Q: The target is an HxlR family transcriptional regulator from Bacteroidota: MANTYERKIPLLDCGHEYIRKVLYGRWKIILLIYIADGISRPGELARNIPQASRRVLDSQLGQLLKHELISKKVFEGAVQHVEYQLTDLGRSLMLVIRIMGKWGNDHIEQLRKTVK

The starting antibody Fv, with heavy (HC) and light (LC) chains each numbered sequentially, is: VH: EVQLQESGPSLVKPSQTLSLTCSVTGDSITKHRWSWIRKFPGNKLEYMGYIDGDGDALYHPSLKSRISITRDTSKNQYYLQLNSVTTEDTATYYCASLAKSVWGAGTTVTVSS VL: DIVLTQSPATLSVTPGDSVSLSCRASQSIYVFVHWYQQKSHESPRLLIKYEGTPMSGIPSRFSGSGSGTDFTLSINSVETEDFGMYFCQQRNNKLKTFGGGTKLEIK

Backbone model:
């Protein structure tokens, strides 16, 4: 509780601040990766991330929708179902996510020592 | 580790239905997409389609009139049916999880009189 | 409908040569290209995902690059174990189509 002072600081108007806010959330990067790989239904995503509650996943999916990185496609039929897909903006972000992943993997031994 | 194994006949007569089974171990077929892919004698690969974790399938448009992909979650198996085969359907058939980057060993099916 | 065109169809080289294999998409697929190797009597093996990310255990002589429509798999100093078929695959839509392949063979 002692470290919530960040909420009082004015937003920096730069790309790094915006991407930091966009990607804030434990599951957002993995959700983007899974949707890119074709795991696009809410039930499939939940089955692949059993560590997360359904409500947390739905909240982070909602934030990705709000930031227009994904879109929601509703299919009509005997049983209505929902699929998420990457937008063009989301697809362009996957290059950044790939580079982040490469850096993390290249340094994984060092990071294991210092990151809890 | 995820393992996939194809099974079914190696010889099918023209106009009949080709039926193959993929047995999956090490993961649940309800978690992601499971694909059928085939390799023709000329070393060309064709993505035939998939069944997803909810049991819905998507097919290559060129096969849509003759292909069916189904599953049995209690056996952790998924299936390929290809109707009205011709000699041009002679190929090695693979089941695969592209998300897990795992392929079966493949099964060669010859369509011949 | 996304079409992948691989060239050349066949590439004859001596071990030790460095080579580049081309894959061209009919429309932008961003980084959504994967590269496979298939040796005789084996299943396809994924080498590179998302344009340039090597799979675990892939030798460092393999690398990928691209520009959204034009993609390259590079093999620096080809080894005898590298001969076989190479395929690109697009992952930009649900229909995960393959290129026509490049055969890498010994000269």
């Amino acid at each position: 509780m002692a470290n919530t002072y960040e909420r009082k600081i004015p937003l920096l108007d730069c790309g790094h601040e915006y991407i930091r806010k966009v990607l804030y959330g434990r599951w957002k990067i993995i959700l983007l990766i899974y949707i890119a790989d074709g795991i696009s239904r809410p039930g499939e995503l939940a089955r692949n991330i059993p560590q997360a509650s359904r409500r947390v996943l739905d909240s982070q999916l909602g934030q990705l929708l709000k930031h227009e990185l994904i879109s929601k496609k509703v299919f009509e039929g005997a049983v209505q179902h929902v699929e998420y897909q990457l937008t063009d903006l989301g697809r362009s972000l996957m290059l950044v996510i790939r580079i982040m992943g490469k850096w993390g993997n290249d340094h994984i031994e060092q990071l294991r020592k210092t990151v809890k | 580790e995820v393992q996939l194994q194809e099974s079914g006949p190696s010889l099918v007569k023209p106009s009949q239905t080709l039926s193959l089974t993929c047995s999956v171990t090490g993961d649940s077929i309800t978690k992601h997409r499971w694909s059928w892919i085939r390799k023709f004698p000329g070393n060309k690969l064709e993505y035939m389609g998939y069944i997803d974790g909810d049991g819905d399938a998507l097919y290559h448009p060129s096969l849509k009139s003759r292909i069916s992909i189904t599953r049995d979650t209690s056996k952790n198996q998924y299936y390929l049916q290809l109707n009205s085969v011709t000699t041009e359907d002679t190929a090695t058939y693979y089941c695969a999880s592209l998300a897990k980057s795992v392929w079966g060993a493949g099964t060669t099916v010859t369509v011949s009189s | 409908d996304i079409v992948l065109t691989q060239s050349p169809a066949t590439l004859s080289v001596t071990p030790g040569d460095s080579v580049s294999l081309s894959c061209r998409a009919s429309q932008s697929i961003y980084v959504f290209v994967h590269w496979y190797q298939q040796k005789s009597h084996e299943s396809p093996r994924l080498l590179i995902k998302y344009e340039g990310t090597p799979m675990s255990g892939i030798p460092s002589r393999f690398s990928g690059s691209g520009s959204g429509t034009d993609f390259t798999l590079s093999i620096n100093s080809v080894e005898t174990e590298d001969f076989g078929m190479y395929f690109c695959q697009q992952r930009n839509n649900k229909l995960k189509t393959f290129g026509g392949g490049t055969k890498l063979e010994i000269k």

A: All structures and binding effects here are computed, not measured, and may be mistaken.

Q: Claim: the LC Tyr30Phe + LC Tyr50Pro variant binds better than the starting design. Agree or disagree?

A: Disagree; it is predicted to bind far worse, with no reliable pose. Before the swaps, LC Tyr30 hydrogen-bonds to target Asp88 and LC Tyr50 to target Asp37. Neither replacement can donate such a bond, but their effects can't be separated here.

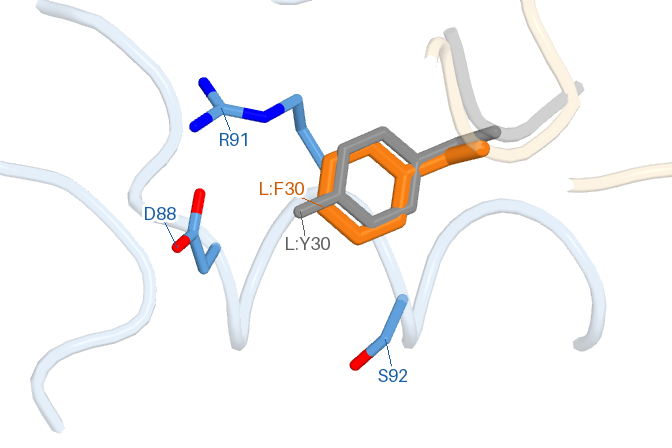
LC Tyr30Phe near target Asp88, Arg91 and Ser92, with the old side chain gray, the new one orange and target residues blue. Throughout, dashed lines are the polar contacts of just the one model drawn; some don't hold up in repeat predictions, and the text doesn't count them.

Q: Does the HC Leu98Asn variant hold onto the target as well as before?

A: Yes, and far better in the model, so it becomes the working design. The leucine has no steady contact, and the asparagine only grazes target Asp37. Elsewhere, HC Asp56 now rests against target His81, and LC Tyr50 and LC Asn92 gain hydrogen bonds to target Ala36 and Arg91 respectively. The benefit may therefore be indirect.

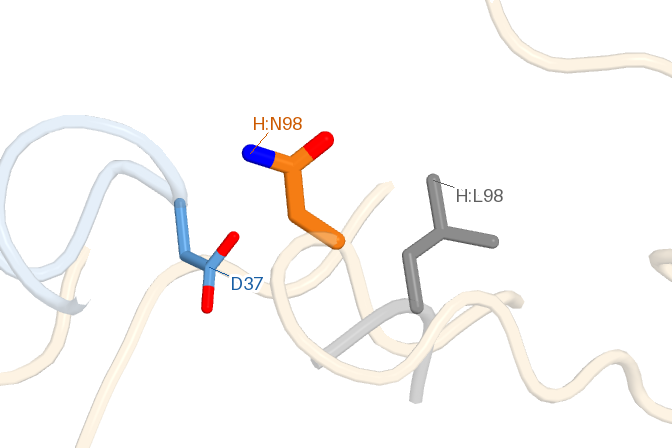
HC Leu98Asn beside target Asp37.

Q: I'm deciding whether to order LC Tyr30Phe alone. Better or worse than the working design?

A: Worse; predicted binding drops. Phenylalanine still lies against target Asp88, Arg91 and Ser92 but loses the hydrogen bond to Asp88, suggesting that the tyrosine hydroxyl matters.

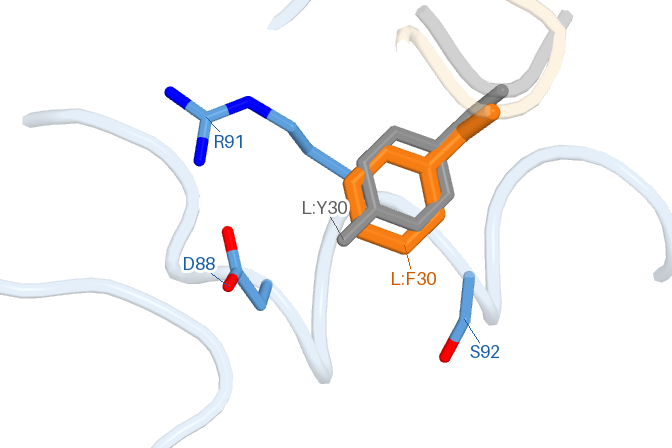
LC Tyr30Phe with target Asp88, Arg91 and Ser92.

Q: After HC Thr30Asp + LC Thr53Pro, how well does it bind?

A: Probably far less well, and no dependable pose emerges. HC Thr30 leans on target Arg47 and bonds to it through the backbone, while LC Thr53 just brushes target Arg98. Proline may distort its loop, but either swap could be responsible.

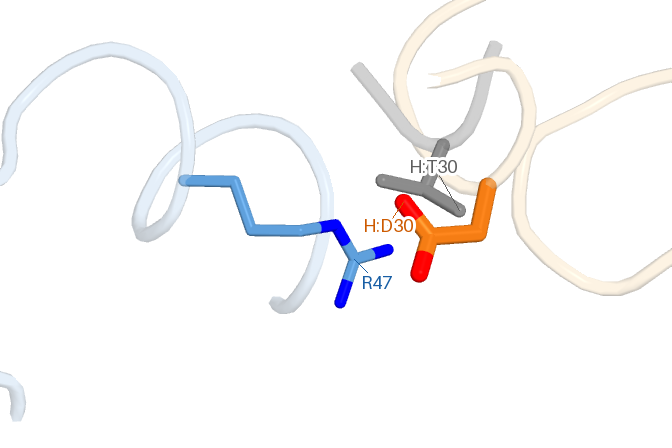
HC Thr30Asp near target Arg47, laid onto the earlier design's pose.

Q: Does HC Asp56Met + LC Tyr30Asp make a better binder?

A: No, a far worse one by prediction, with its placement uncertain. Methionine cannot keep HC Asp56's salt bridge to target Arg41. The new LC aspartate gives up the ring and would put a negative charge near target Asp88. Both could hurt.

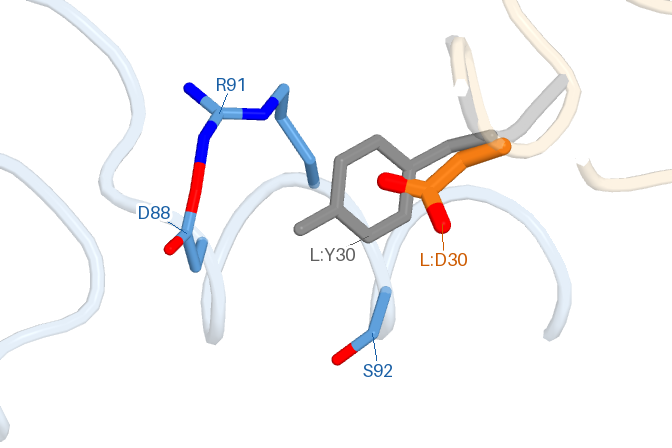
LC Tyr30Asp with target Asp88, Arg91 and Ser92.

Q: Claim: LC Tyr50Gly improves on the working design. Agree?

A: Disagree; computed binding is far worse. The tyrosine hydrogen-bonds to target Ala36, Asp37 and Arg98, whereas glycine merely skims Arg98. LC Phe32 also loses its packing on target Ala36 and Leu86, so the tyrosine seems to steady the surrounding patch.

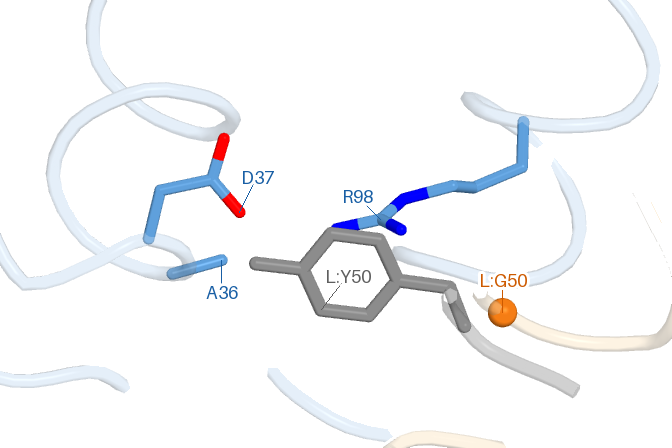
LC Tyr50Gly with target Ala36, Asp37 and Arg98.

Q: Does HC Asp56Asn keep the same grip?

A: No, it is expected to hold less well. Asparagine still touches target Arg41, but the salt bridge goes, as does the contact with target His81. Since the two side chains are similar in size, charge is the likely difference.

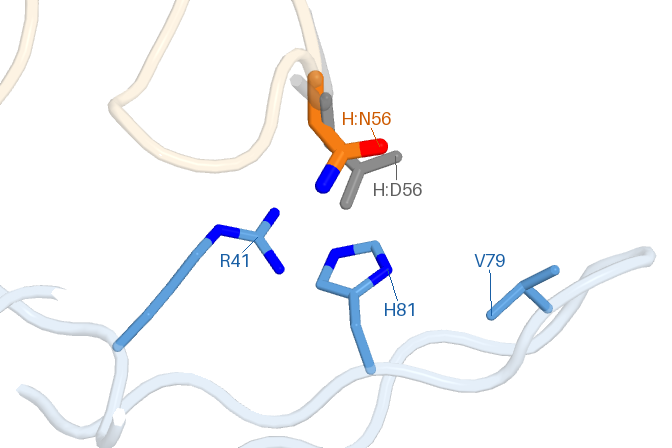
HC Asp56Asn with target Arg41, Val79 and His81.

Q: If I order HC Asp56Tyr + LC Tyr50Phe, should I expect better or worse?

A: Far worse; the model can't settle on a pose. These swaps remove the charge that pairs with target Arg41 and the hydroxyl available to target Ala36 and Asp37. Either loss might explain it, as might the added bulk at HC 56.

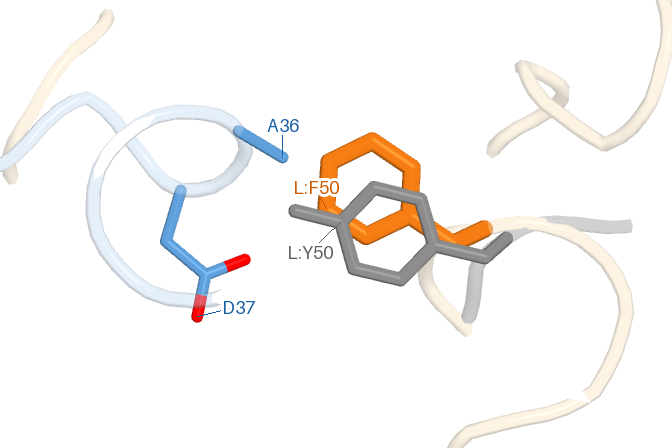
LC Tyr50Phe with target Ala36 and Asp37.

Q: How well does it bind after HC His32Glu?

A: Probably better, and this becomes the working design. Both residues sit against target Ile39, so that contact doesn't explain the gain. HC Asn98 now hydrogen-bonds to the backbone of target Asp37, and HC Ala99 nestles against the same residue, which suggests a better-seated third heavy-chain loop.

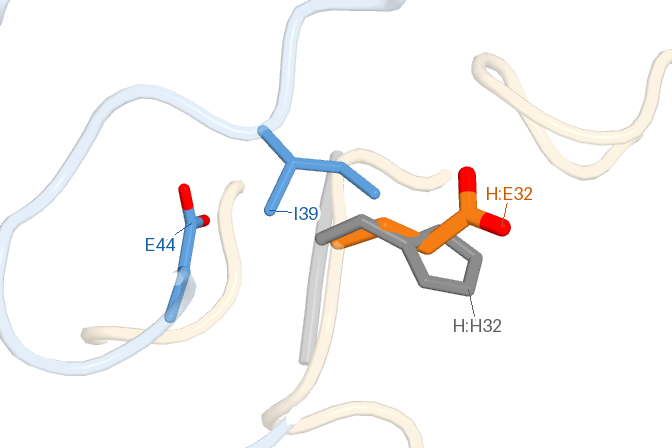
HC His32Glu with target Ile39 and Glu44.

Q: Does HC Tyr50Ile + HC Asp52Glu improve it?

A: No, predicted binding is far worse, without a trustworthy pose. HC Tyr50 has no steady target contact, though it may support the loops. HC Asp52 pairs with target Arg41 close to target Glu44 and Glu83, where a longer acid could be repelled. Neither swap is isolated.

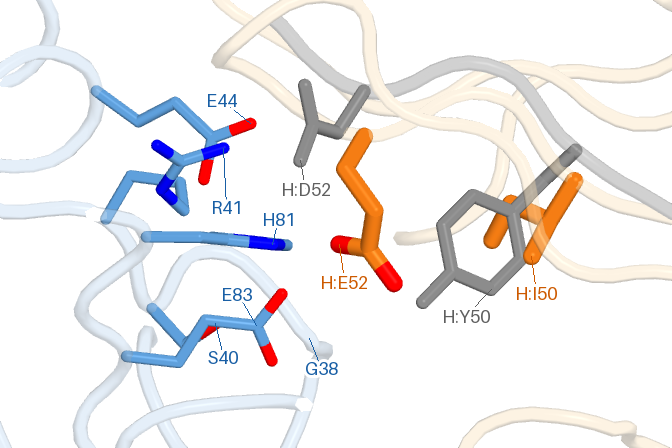
HC Tyr50Ile + HC Asp52Glu near target Arg41, Glu44 and Glu83, laid onto the earlier design's pose.

Q: Claim: HC Gly53Arg is the better binder. Agree or disagree?

A: Disagree; it is modelled as far worse, with no clear docking position. The glycine's backbone hydrogen-bonds to target Glu44. Such a close approach probably leaves no room for arginine, which would also bring positive charge near target Arg41 and Arg47.

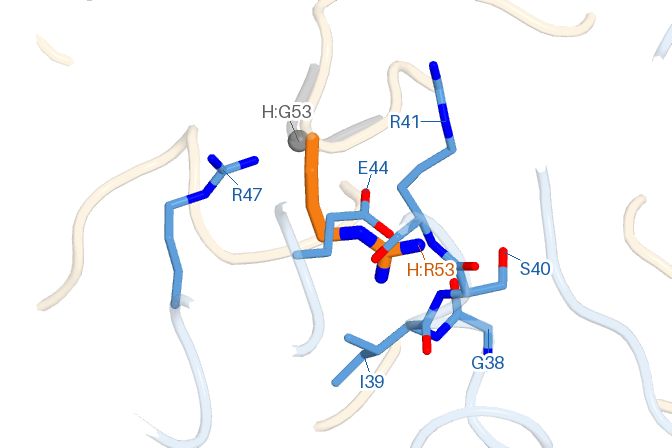
HC Gly53Arg near target Arg41, Glu44 and Arg47, laid onto the earlier design's pose.

Q: Does HC Asp52His hold on as well as the working design?

A: No, far less well in the prediction. Histidine touches target Arg41 and hydrogen-bonds to target Glu44 and Glu83, relieving the like-charge pairing. But the Arg41 salt bridge disappears, along with HC Gly53's bond to Glu44. A short acid appears to be worth more here than the new hydrogen bonds.

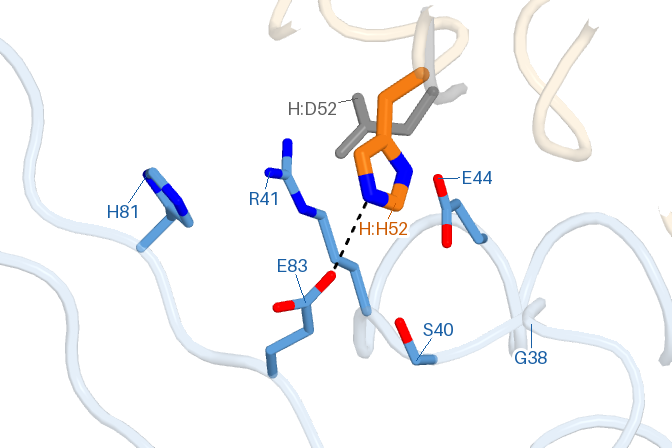
HC Asp52His with target Arg41, Glu44 and Glu83.

Q: Is HC Asp54Glu + LC Val31Asp a better or worse one to order?

A: Better; predicted binding improves, and both swaps join the working design. The longer HC Glu54 keeps the salt bridge to target Arg47 and reaches the backbone of target Gly43 and Glu44, though it no longer forms a salt bridge with target Arg41. LC Asp31 keeps valine's contact with target Leu95 and takes over the salt bridge to target Arg98 from LC Glu51. Either swap, or both, may account for the gain.

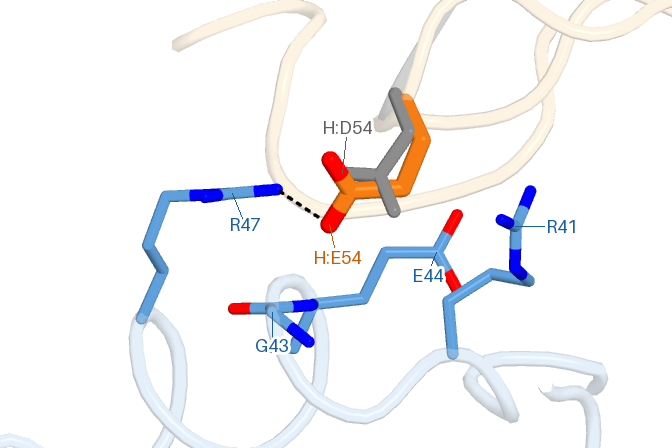
HC Asp54Glu with target Arg41, Gly43, Glu44 and Arg47.

Q: And after LC Glu51Ala?

A: It probably binds about as well, so the swap isn't kept. Neither residue makes a steady target contact, and with LC Asp31 serving target Arg98, the glutamate seems dispensable. HC Glu54 loses its bond to target Glu44 at no evident cost.

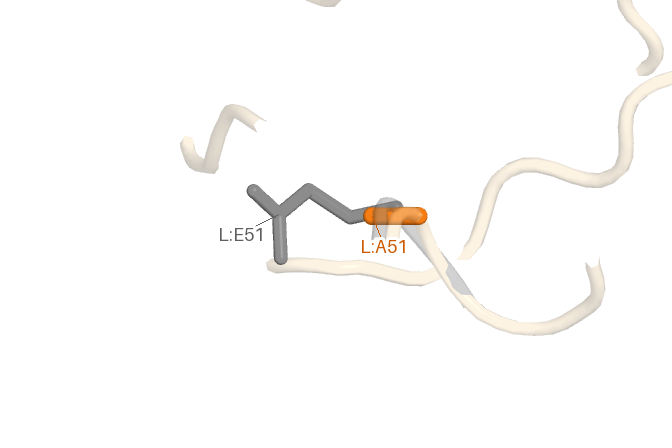
LC Glu51Ala, with no target residue close enough to draw.

Q: Does HC Arg33Tyr make it a better binder?

A: No, a worse one, as computed. Tyrosine still touches target Gly38 and hydrogen-bonds to target Ser40, and it adds packing on target Glu44. That apparently doesn't repay losing arginine's salt bridge to target Glu83 and its bond to the Gly38 backbone. HC Asn98 also lets go of target Asp37.

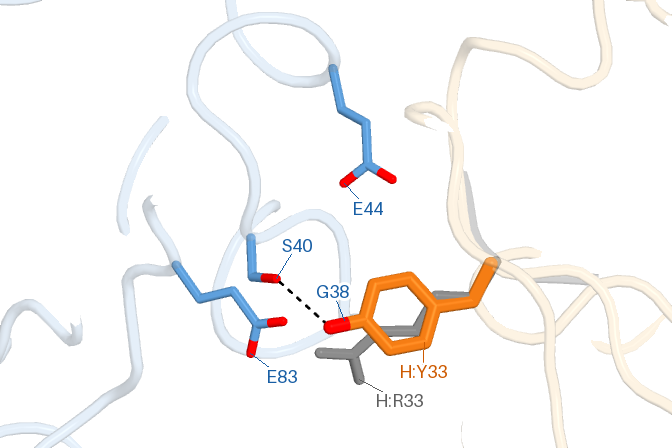
HC Arg33Tyr with target Gly38, Ser40, Glu44 and Glu83.

Q: Claim: LC Pro54Leu beats the working design. Agree?

A: Disagree; predicted binding is about equal, so proline stays. Neither side chain engages the target steadily, which probably explains the tolerance.

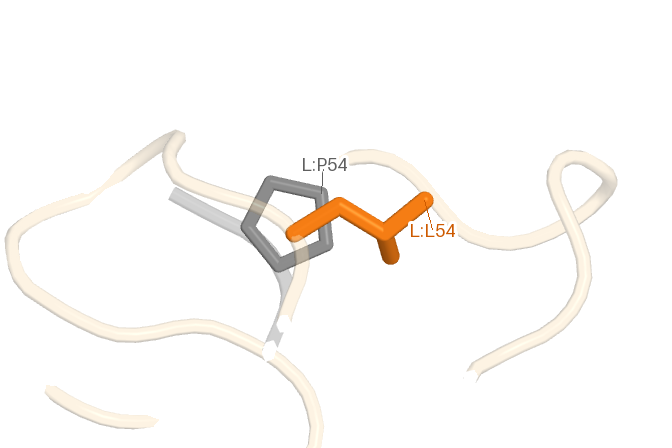
LC Pro54Leu, with no target residue near enough to show.

Q: Which design is best overall?

A: The one carrying HC His32Glu + HC Asp54Glu + HC Leu98Asn + LC Val31Asp. It has a confidently modelled interface and is predicted to bind far better than the start.

Its sequence is: VH: EVQLQESGPSLVKPSQTLSLTCSVTGDSITKERWSWIRKFPGNKLEYMGYIDGEGDALYHPSLKSRISITRDTSKNQYYLQLNSVTTEDTATYYCASNAKSVWGAGTTVTVSS VL: DIVLTQSPATLSVTPGDSVSLSCRASQSIYDFVHWYQQKSHESPRLLIKYEGTPMSGIPSRFSGSGSGTDFTLSINSVETEDFGMYFCQQRNNKLKTFGGGTKLEIK

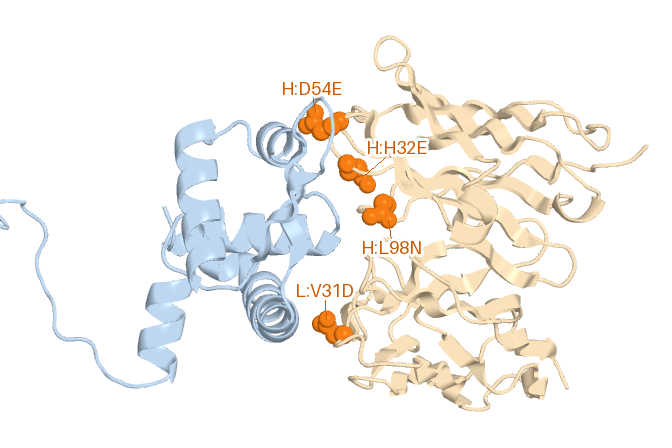
The final complex, with the target pale blue, the binder pale orange and side chains that differ from the start as orange spheres.

Q: What does this target want from a binder?

A: The predictions favor acids facing its arginines: aspartates at HC 52 and HC 56 for Arg41 and, on evidence from a paired swap, HC Glu54 for Arg47 and LC Asp31 for Arg98. In the other direction, target Glu83 suits HC Arg33.

They also favor tyrosines that can hydrogen-bond, at LC 30 for target Asp88 and LC 50 for target Ala36 and Asp37, with LC Phe32 packed nearby. Around target Asp37 and Ile39, polar HC Asn98 and HC Glu32 are preferred, perhaps for how they seat the loops.

Avoid removing the charges at HC 33, 52 or 56, stripping those tyrosines, or crowding HC Gly53. LC 51 and LC 54 lie outside the final contacts and appear more forgiving.